# Side-chain replacements in a nanobody against a FeoA-like protein

The target is the ferrous iron transporter FeoA-like domain-containing protein from unclassified Candidatus Epulonipiscium.

Target sequence: MQLLEANERVNYRVKSVVGTEEIKSFLSTLGCYENKEIVVLKKTKSNYIVGINGVRYGIDVDIATAIEVI

Starting nanobody, numbered sequentially along the chain: QVQLQESGGGLVQPGGSLRLSCAASGLTSSIYSMGWFRQAPGKEREFVAMIFWRSDLTDYADSVKGRFTISRDNGKNTVYLQMDSLKPEDTAVYYCAASYEIVGPYENEQEYASWGQGTQVTVSS

Co-folded model of the target and the binder:
């Protein structure tokens, strides 16, 4: 499912990152790639706060739509 | 980028309140998020609070959650930190900072490219 559909404060695993090569490469440098744990801590229509390996990130919703989880 | 100016620091008794302000000027349309950091004597600068510029989504360090509130004024380029139930442990120089990145670890000071000069907050009886 897309990260947009994820429940808050539930741990998921990244299934894939969909989008341009620039987006994929950038998220990979942050550790956001296949099989990494991710949690949505807070979300709005415009911005997400996510946890990746214990680090909290702010991301734009367009970036959030690029992330698929299981 | 922007210039940031903090104000509102001072001396206050434990249990008291202060409101810090951070005025941003320059290319303020480029701001993605604003944060407050603090540095106590002999310690490293630490994250206090963050607000997204356009969505008003906020987050806080655990040590201040429930006592501090970050906000911004609609139509003005000013961010506030309302500090209630102050403790001696809150004594520090408080810095305002701005980030221009749409993805980033907002608790890390390296995320922020623009900084104010700081304002002293002292909590003592």

All structures and rankings here are computed predictions, and none reflects a binding measurement.

## V103I

The first candidate carries V103I in CDR3 and ranks worse than its parent, the starting design. The nanobody's Val103 sits against a hydrophobic patch formed by target Phe26, Leu30, Ile59 and Ile63. With isoleucine, no reliable complex is predicted, so the extra methylene may be hard to accommodate in this loop. Valine stays.

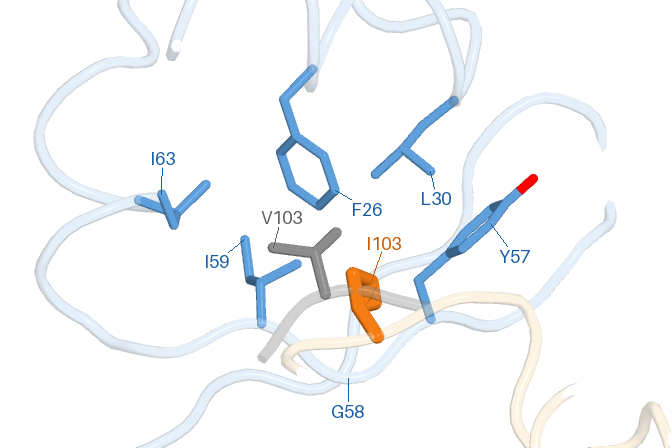
V103I, with the old side chain in gray, the new one in orange, and target residues including Phe26, Leu30, Ile59 and Ile63 in blue. In every panel, a dashed line is a polar contact in that particular model; some don't hold up in repeat predictions, and the text doesn't count them.

## T58V and Y106W

Combining T58V in CDR2 with Y106W in CDR3 also ranks worse, and both are dropped. The parent's Thr58 hydrogen-bonds through its backbone to target Lys42, while its Tyr106 lies across target Ile49, Arg56, Tyr57 and Gly58. Tryptophan may be too bulky there, but the candidate's placement is uncertain and neither replacement is isolated.

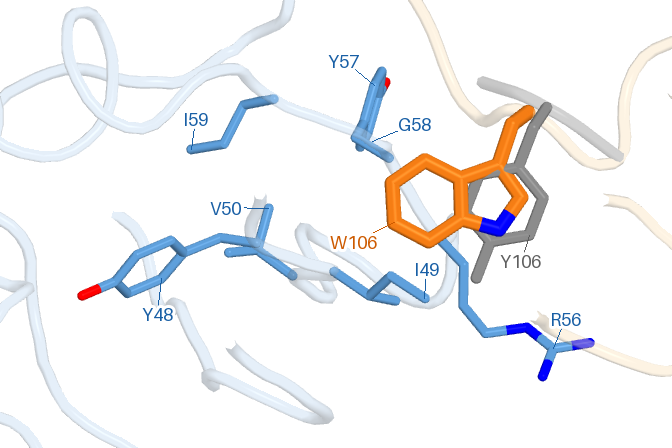
Y106W, overlaid on the parent's pose, near target Ile49, Arg56, Tyr57 and Gly58.

## G104V and Y106I

With G104V and Y106I in CDR3, the ranking is about the same. The nanobody's Val104 preserves glycine's backbone hydrogen bond to target Gly58. Its Ile106 retains tyrosine's packing partners and adds a backbone bond to target Arg56. These contacts do not explain the lack of improvement, and the starting design remains the parent.

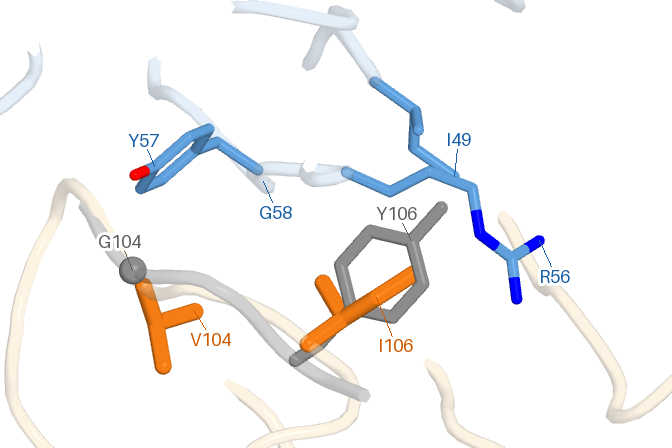
G104V and Y106I beside target Ile49, Arg56, Tyr57 and Gly58.

## T58Q and D59Y

The CDR2 pair T58Q and D59Y ranks worse and is discarded. In the parent, Asp59 forms salt bridges with target Lys42 and Arg56, next to the backbone bond made by nanobody Thr58. The candidate cannot be placed with confidence. Losing a carboxylate between basic residues is a plausible cause, although glutamine may contribute.

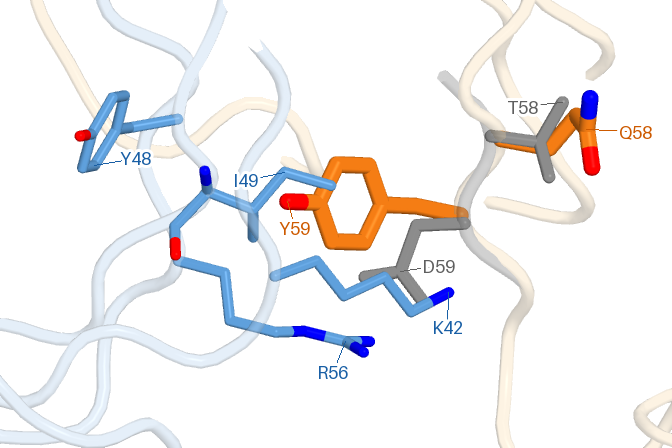
T58Q and D59Y, overlaid on the parent's pose, near target Lys42, Ile49 and Arg56.

## G104V and P105A

Pairing G104V with P105A ranks better, and this candidate becomes the parent. Its Val104 now packs against target Gly58 as well as bonding to that residue's backbone, and its Ala105 touches target Tyr57 as proline does. Valine favors extended backbones while proline restricts them, so the pair may help CDR3 lie along the target strand.

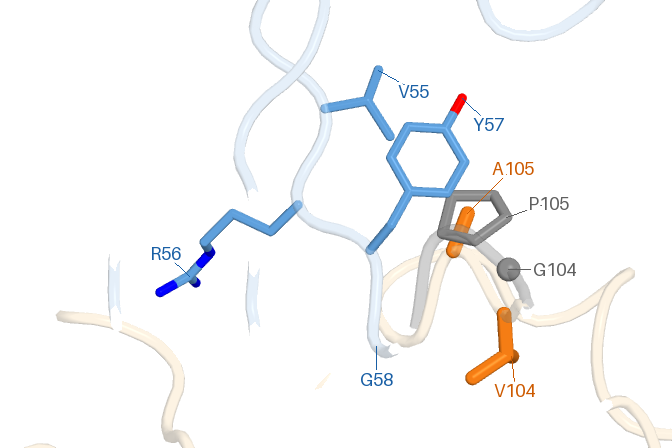
G104V and P105A alongside target Val55, Arg56, Tyr57 and Gly58.

## Y106I

On the new parent, Y106I alone ranks better and is kept. Like tyrosine, isoleucine covers target Ile49, Arg56, Tyr57 and Gly58, but it also forms a backbone hydrogen bond with Arg56. Nanobody Phe52 gains contact with target Ile49. A β-branched residue plausibly improves strand pairing, and the earlier neutral result with G104V suggests that the benefit may depend on replacing the nanobody's Pro105.

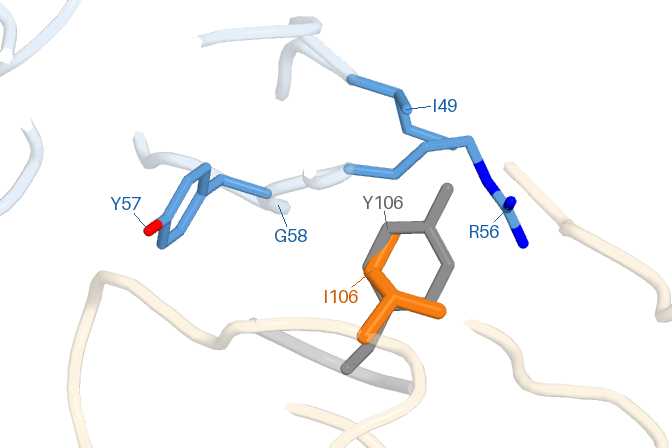
Y106I against target Ile49, Arg56, Tyr57 and Gly58.

## F52W and L57Y

A candidate with F52W and L57Y in CDR2 ranks far worse, leaving the parent unchanged. The parent's Phe52 rests on target Asn47, Ile49 and Gly58, and its Leu57 fits among target Lys42, Thr44, Asn47 and Ile49. Enlarging both side chains may overcrowd this shared surface, though no dependable structure emerges to confirm it.

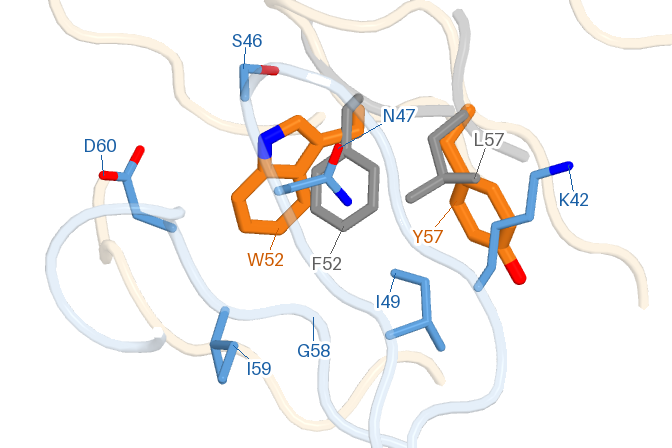
F52W and L57Y near target Lys42, Asn47, Ile49 and Gly58.

## I102K and E111W

Together, the CDR3 replacements I102K and E111W rank better, and both are carried forward. The nanobody's Lys102 keeps the backbone bond and packing with target Asp60, trading isoleucine's contact with target Ile63 for a salt bridge to target Asp62. Its Trp111 reaches target Phe26 and Leu30, whereas glutamate has no stable partner. Charge pairing, added hydrophobic burial or both could explain the gain.

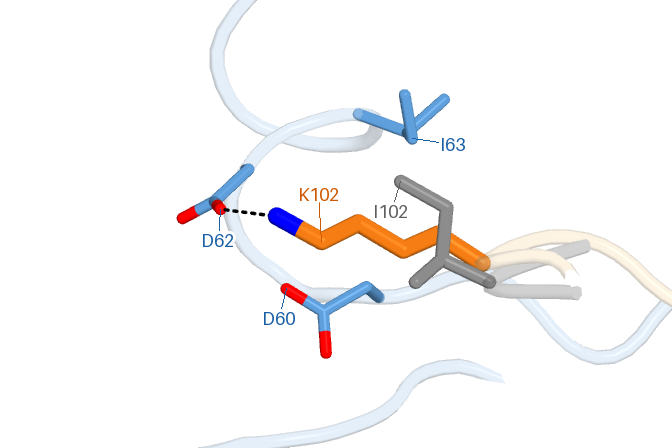
I102K beside target Asp60, Asp62 and Ile63.

## S55Y and E107K

Introducing S55Y in CDR2 and E107K in CDR3 ranks worse, so neither is retained. Nanobody Tyr55 leans on target Ser46 but loses serine's hydrogen bond to target Asn47. Nanobody Lys107 puts a positive charge beside target Arg56, where glutamate forms a salt bridge. Repulsion is a likely cost, possibly compounded by the missing hydrogen bond.

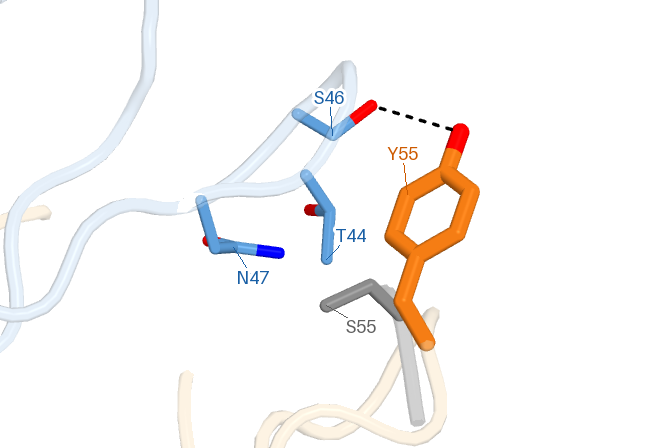
S55Y near target Thr44, Ser46 and Asn47.

## F52Y and L57V

The candidate bearing F52Y and L57V ranks worse and is set aside. Its Tyr52 gains hydrogen bonds to the backbone of target Gly58 and Ile59 but leaves Ile49, and its shorter Val57 no longer reaches target Lys42 or Asn47. In CDR1, Tyr32 loses its bonds to target Asn47 and Asp60. These losses appear to outweigh the new polar contacts.

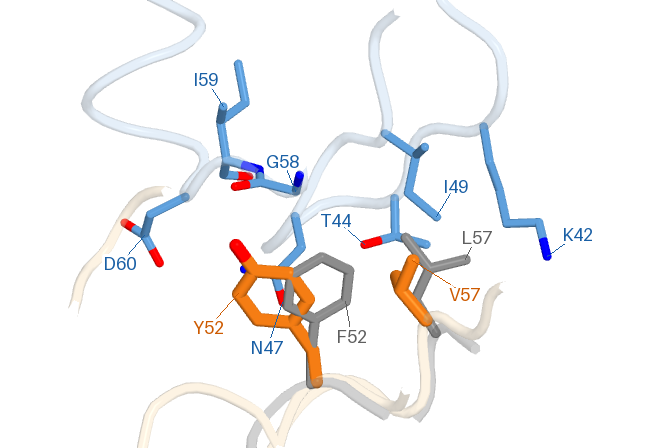
F52Y and L57V among target Lys42, Thr44, Asn47, Ile49, Gly58 and Ile59.

## L57H and I106Q

With L57H and I106Q, the design ranks far worse, and the parent stands. The parent's Leu57 and Ile106 both pack on the target's strands and share target Ile49. Polar replacements probably cover this nonpolar side chain poorly, but the predicted arrangement is too uncertain to show their contacts.

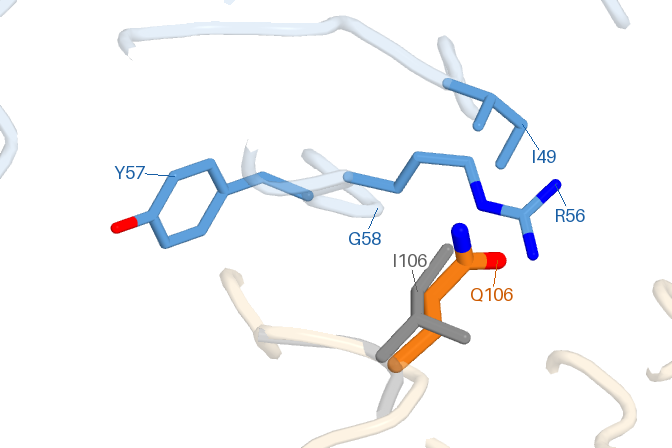
I106Q near target Ile49, Arg56, Tyr57 and Gly58.

## V103I on the current parent

This time V103I ranks about level with the parent and is not adopted. Valine contacts target Phe26, Ile59 and Ile63, and isoleucine adds Leu30 without evident benefit. The contrast with the first candidate suggests that the remodelled CDR3 tolerates the larger side chain more readily.

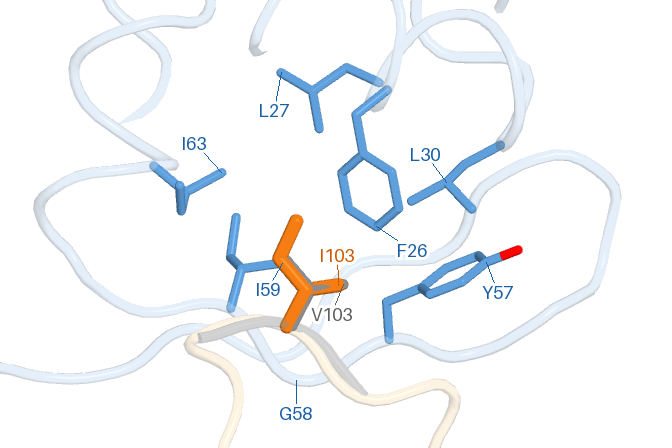
V103I among target Phe26, Leu27, Leu30, Ile59 and Ile63.

## T58V and K102G

T58V combined with K102G ranks worse and is dropped. The backbone bonds to target Lys42 and Asp60 survive, as they need no particular side chain. Glycine, however, gives up lysine's packing on target Asp60 and its salt bridge to Asp62, and nanobody Ser55 loses its bond to target Asn47. Removing lysine plausibly matters, although T58V also appears in an earlier lower-ranked pair.

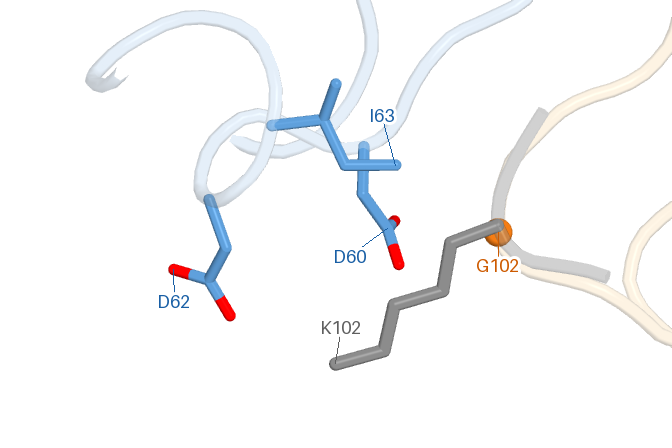
K102G beside target Asp60, Asp62 and Ile63.

## S55T and W111F

The replacements S55T and W111F rank worse and are not kept. Nanobody Thr55 still hydrogen-bonds to target Asn47, but nanobody Tyr32 no longer does. Phenylalanine only grazes target Leu30, whereas tryptophan covers both Phe26 and Leu30. The smaller ring, the disturbed polar network or both may be responsible.

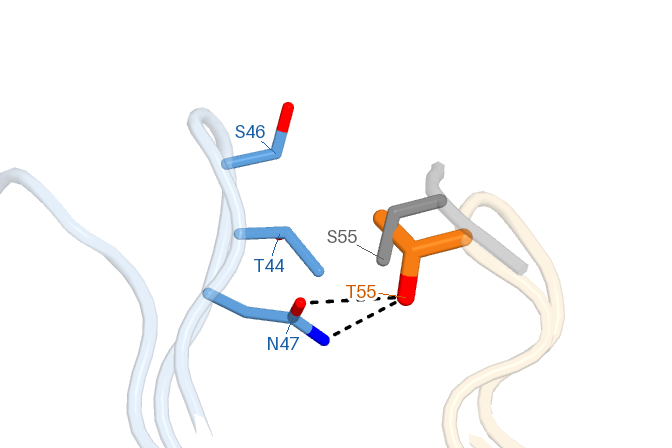
S55T near target Thr44, Ser46 and Asn47.

## R54Y and A105I

A candidate carrying R54Y in CDR2 and A105I in CDR3 ranks far worse and is discarded. Arginine's marginal contact with target Ser46 disappears, while isoleucine, like alanine, touches target Tyr57. These local changes hardly explain so large a drop. Nanobody Tyr32 also loses its bonds to target Asn47 and Asp60, which may signal a wider shift.

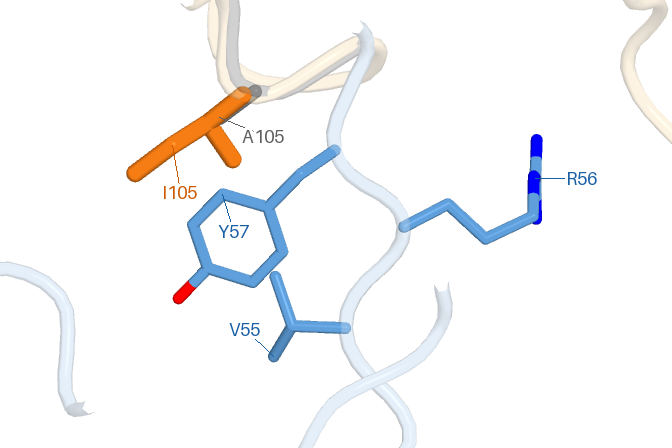
A105I alongside target Val55, Arg56 and Tyr57.

## L57R and T58I

L57R with T58I ranks far worse, so the parent is retained. Nanobody Arg57 keeps much of leucine's packing but brings a like charge close to target Lys42, and the neighboring isoleucine loses threonine's backbone bond to that lysine. Nanobody Tyr32 again loses its bond to target Asn47. Repulsion may be displacing CDR2.

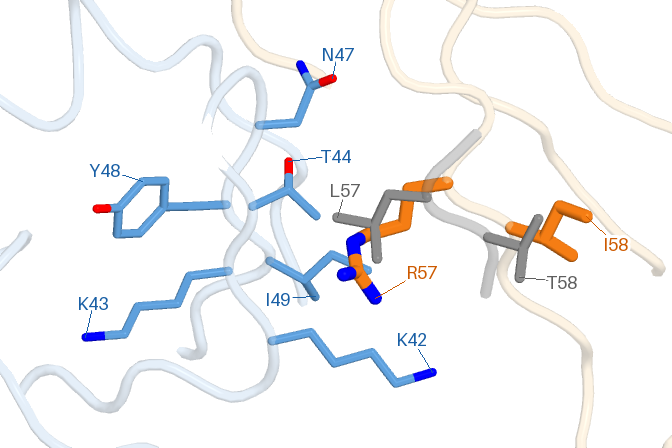
L57R and T58I near target Lys42, Thr44, Asn47 and Ile49.

## I102K, G104V, P105A, Y106I and E111W together

The best design overall carries these five CDR3 replacements. It ranks far better than the starting nanobody, and its interface is predicted with confidence.

Final sequence: QVQLQESGGGLVQPGGSLRLSCAASGLTSSIYSMGWFRQAPGKEREFVAMIFWRSDLTDYADSVKGRFTISRDNGKNTVYLQMDSLKPEDTAVYYCAASYEKVVAIENEQWYASWGQGTQVTVSS

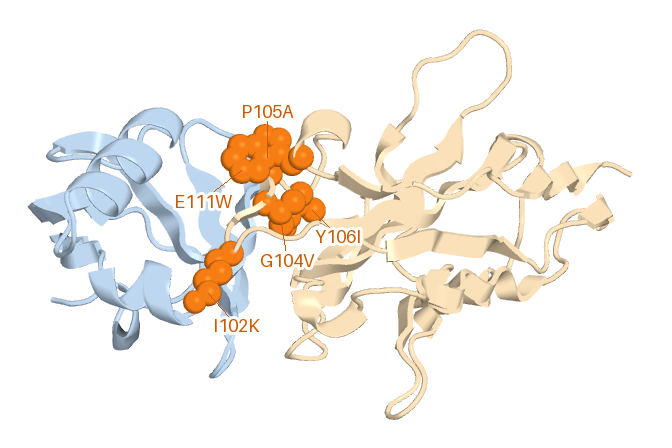
The final complex, with the target in pale blue, the nanobody in pale orange and the replaced side chains as orange spheres.

The predictions favor a CDR3 whose backbone at positions 102, 104 and 106 pairs with target Asp60, Gly58 and Arg56, respectively. Valine at 104, a small alanine at 105 and isoleucine at 106 suit this arrangement in combination. The target's hydrophobic helical patch around Phe26 is covered by nanobody Val103 and Trp111, with no advantage from isoleucine at 103.

They also favor complementary charges: nanobody Lys102 facing target Asp62, and nanobody Asp59 and Glu107 facing target Arg56. In CDR2, hydrophobic Phe52 and Leu57 pack around target Ile49, and the Thr58 backbone meets target Lys42. Nanobody Tyr32 and Ser55 supply hydrogen bonds to target Asn47.

The changes to avoid are inferred from paired replacements, so individual blame remains uncertain. They include positive charge at nanobody positions 57 or 107, loss of the acid at 59, resizing 52 and 57, polar residues at 57 and 106, extra bulk at 105, and smaller side chains at 102 or 111.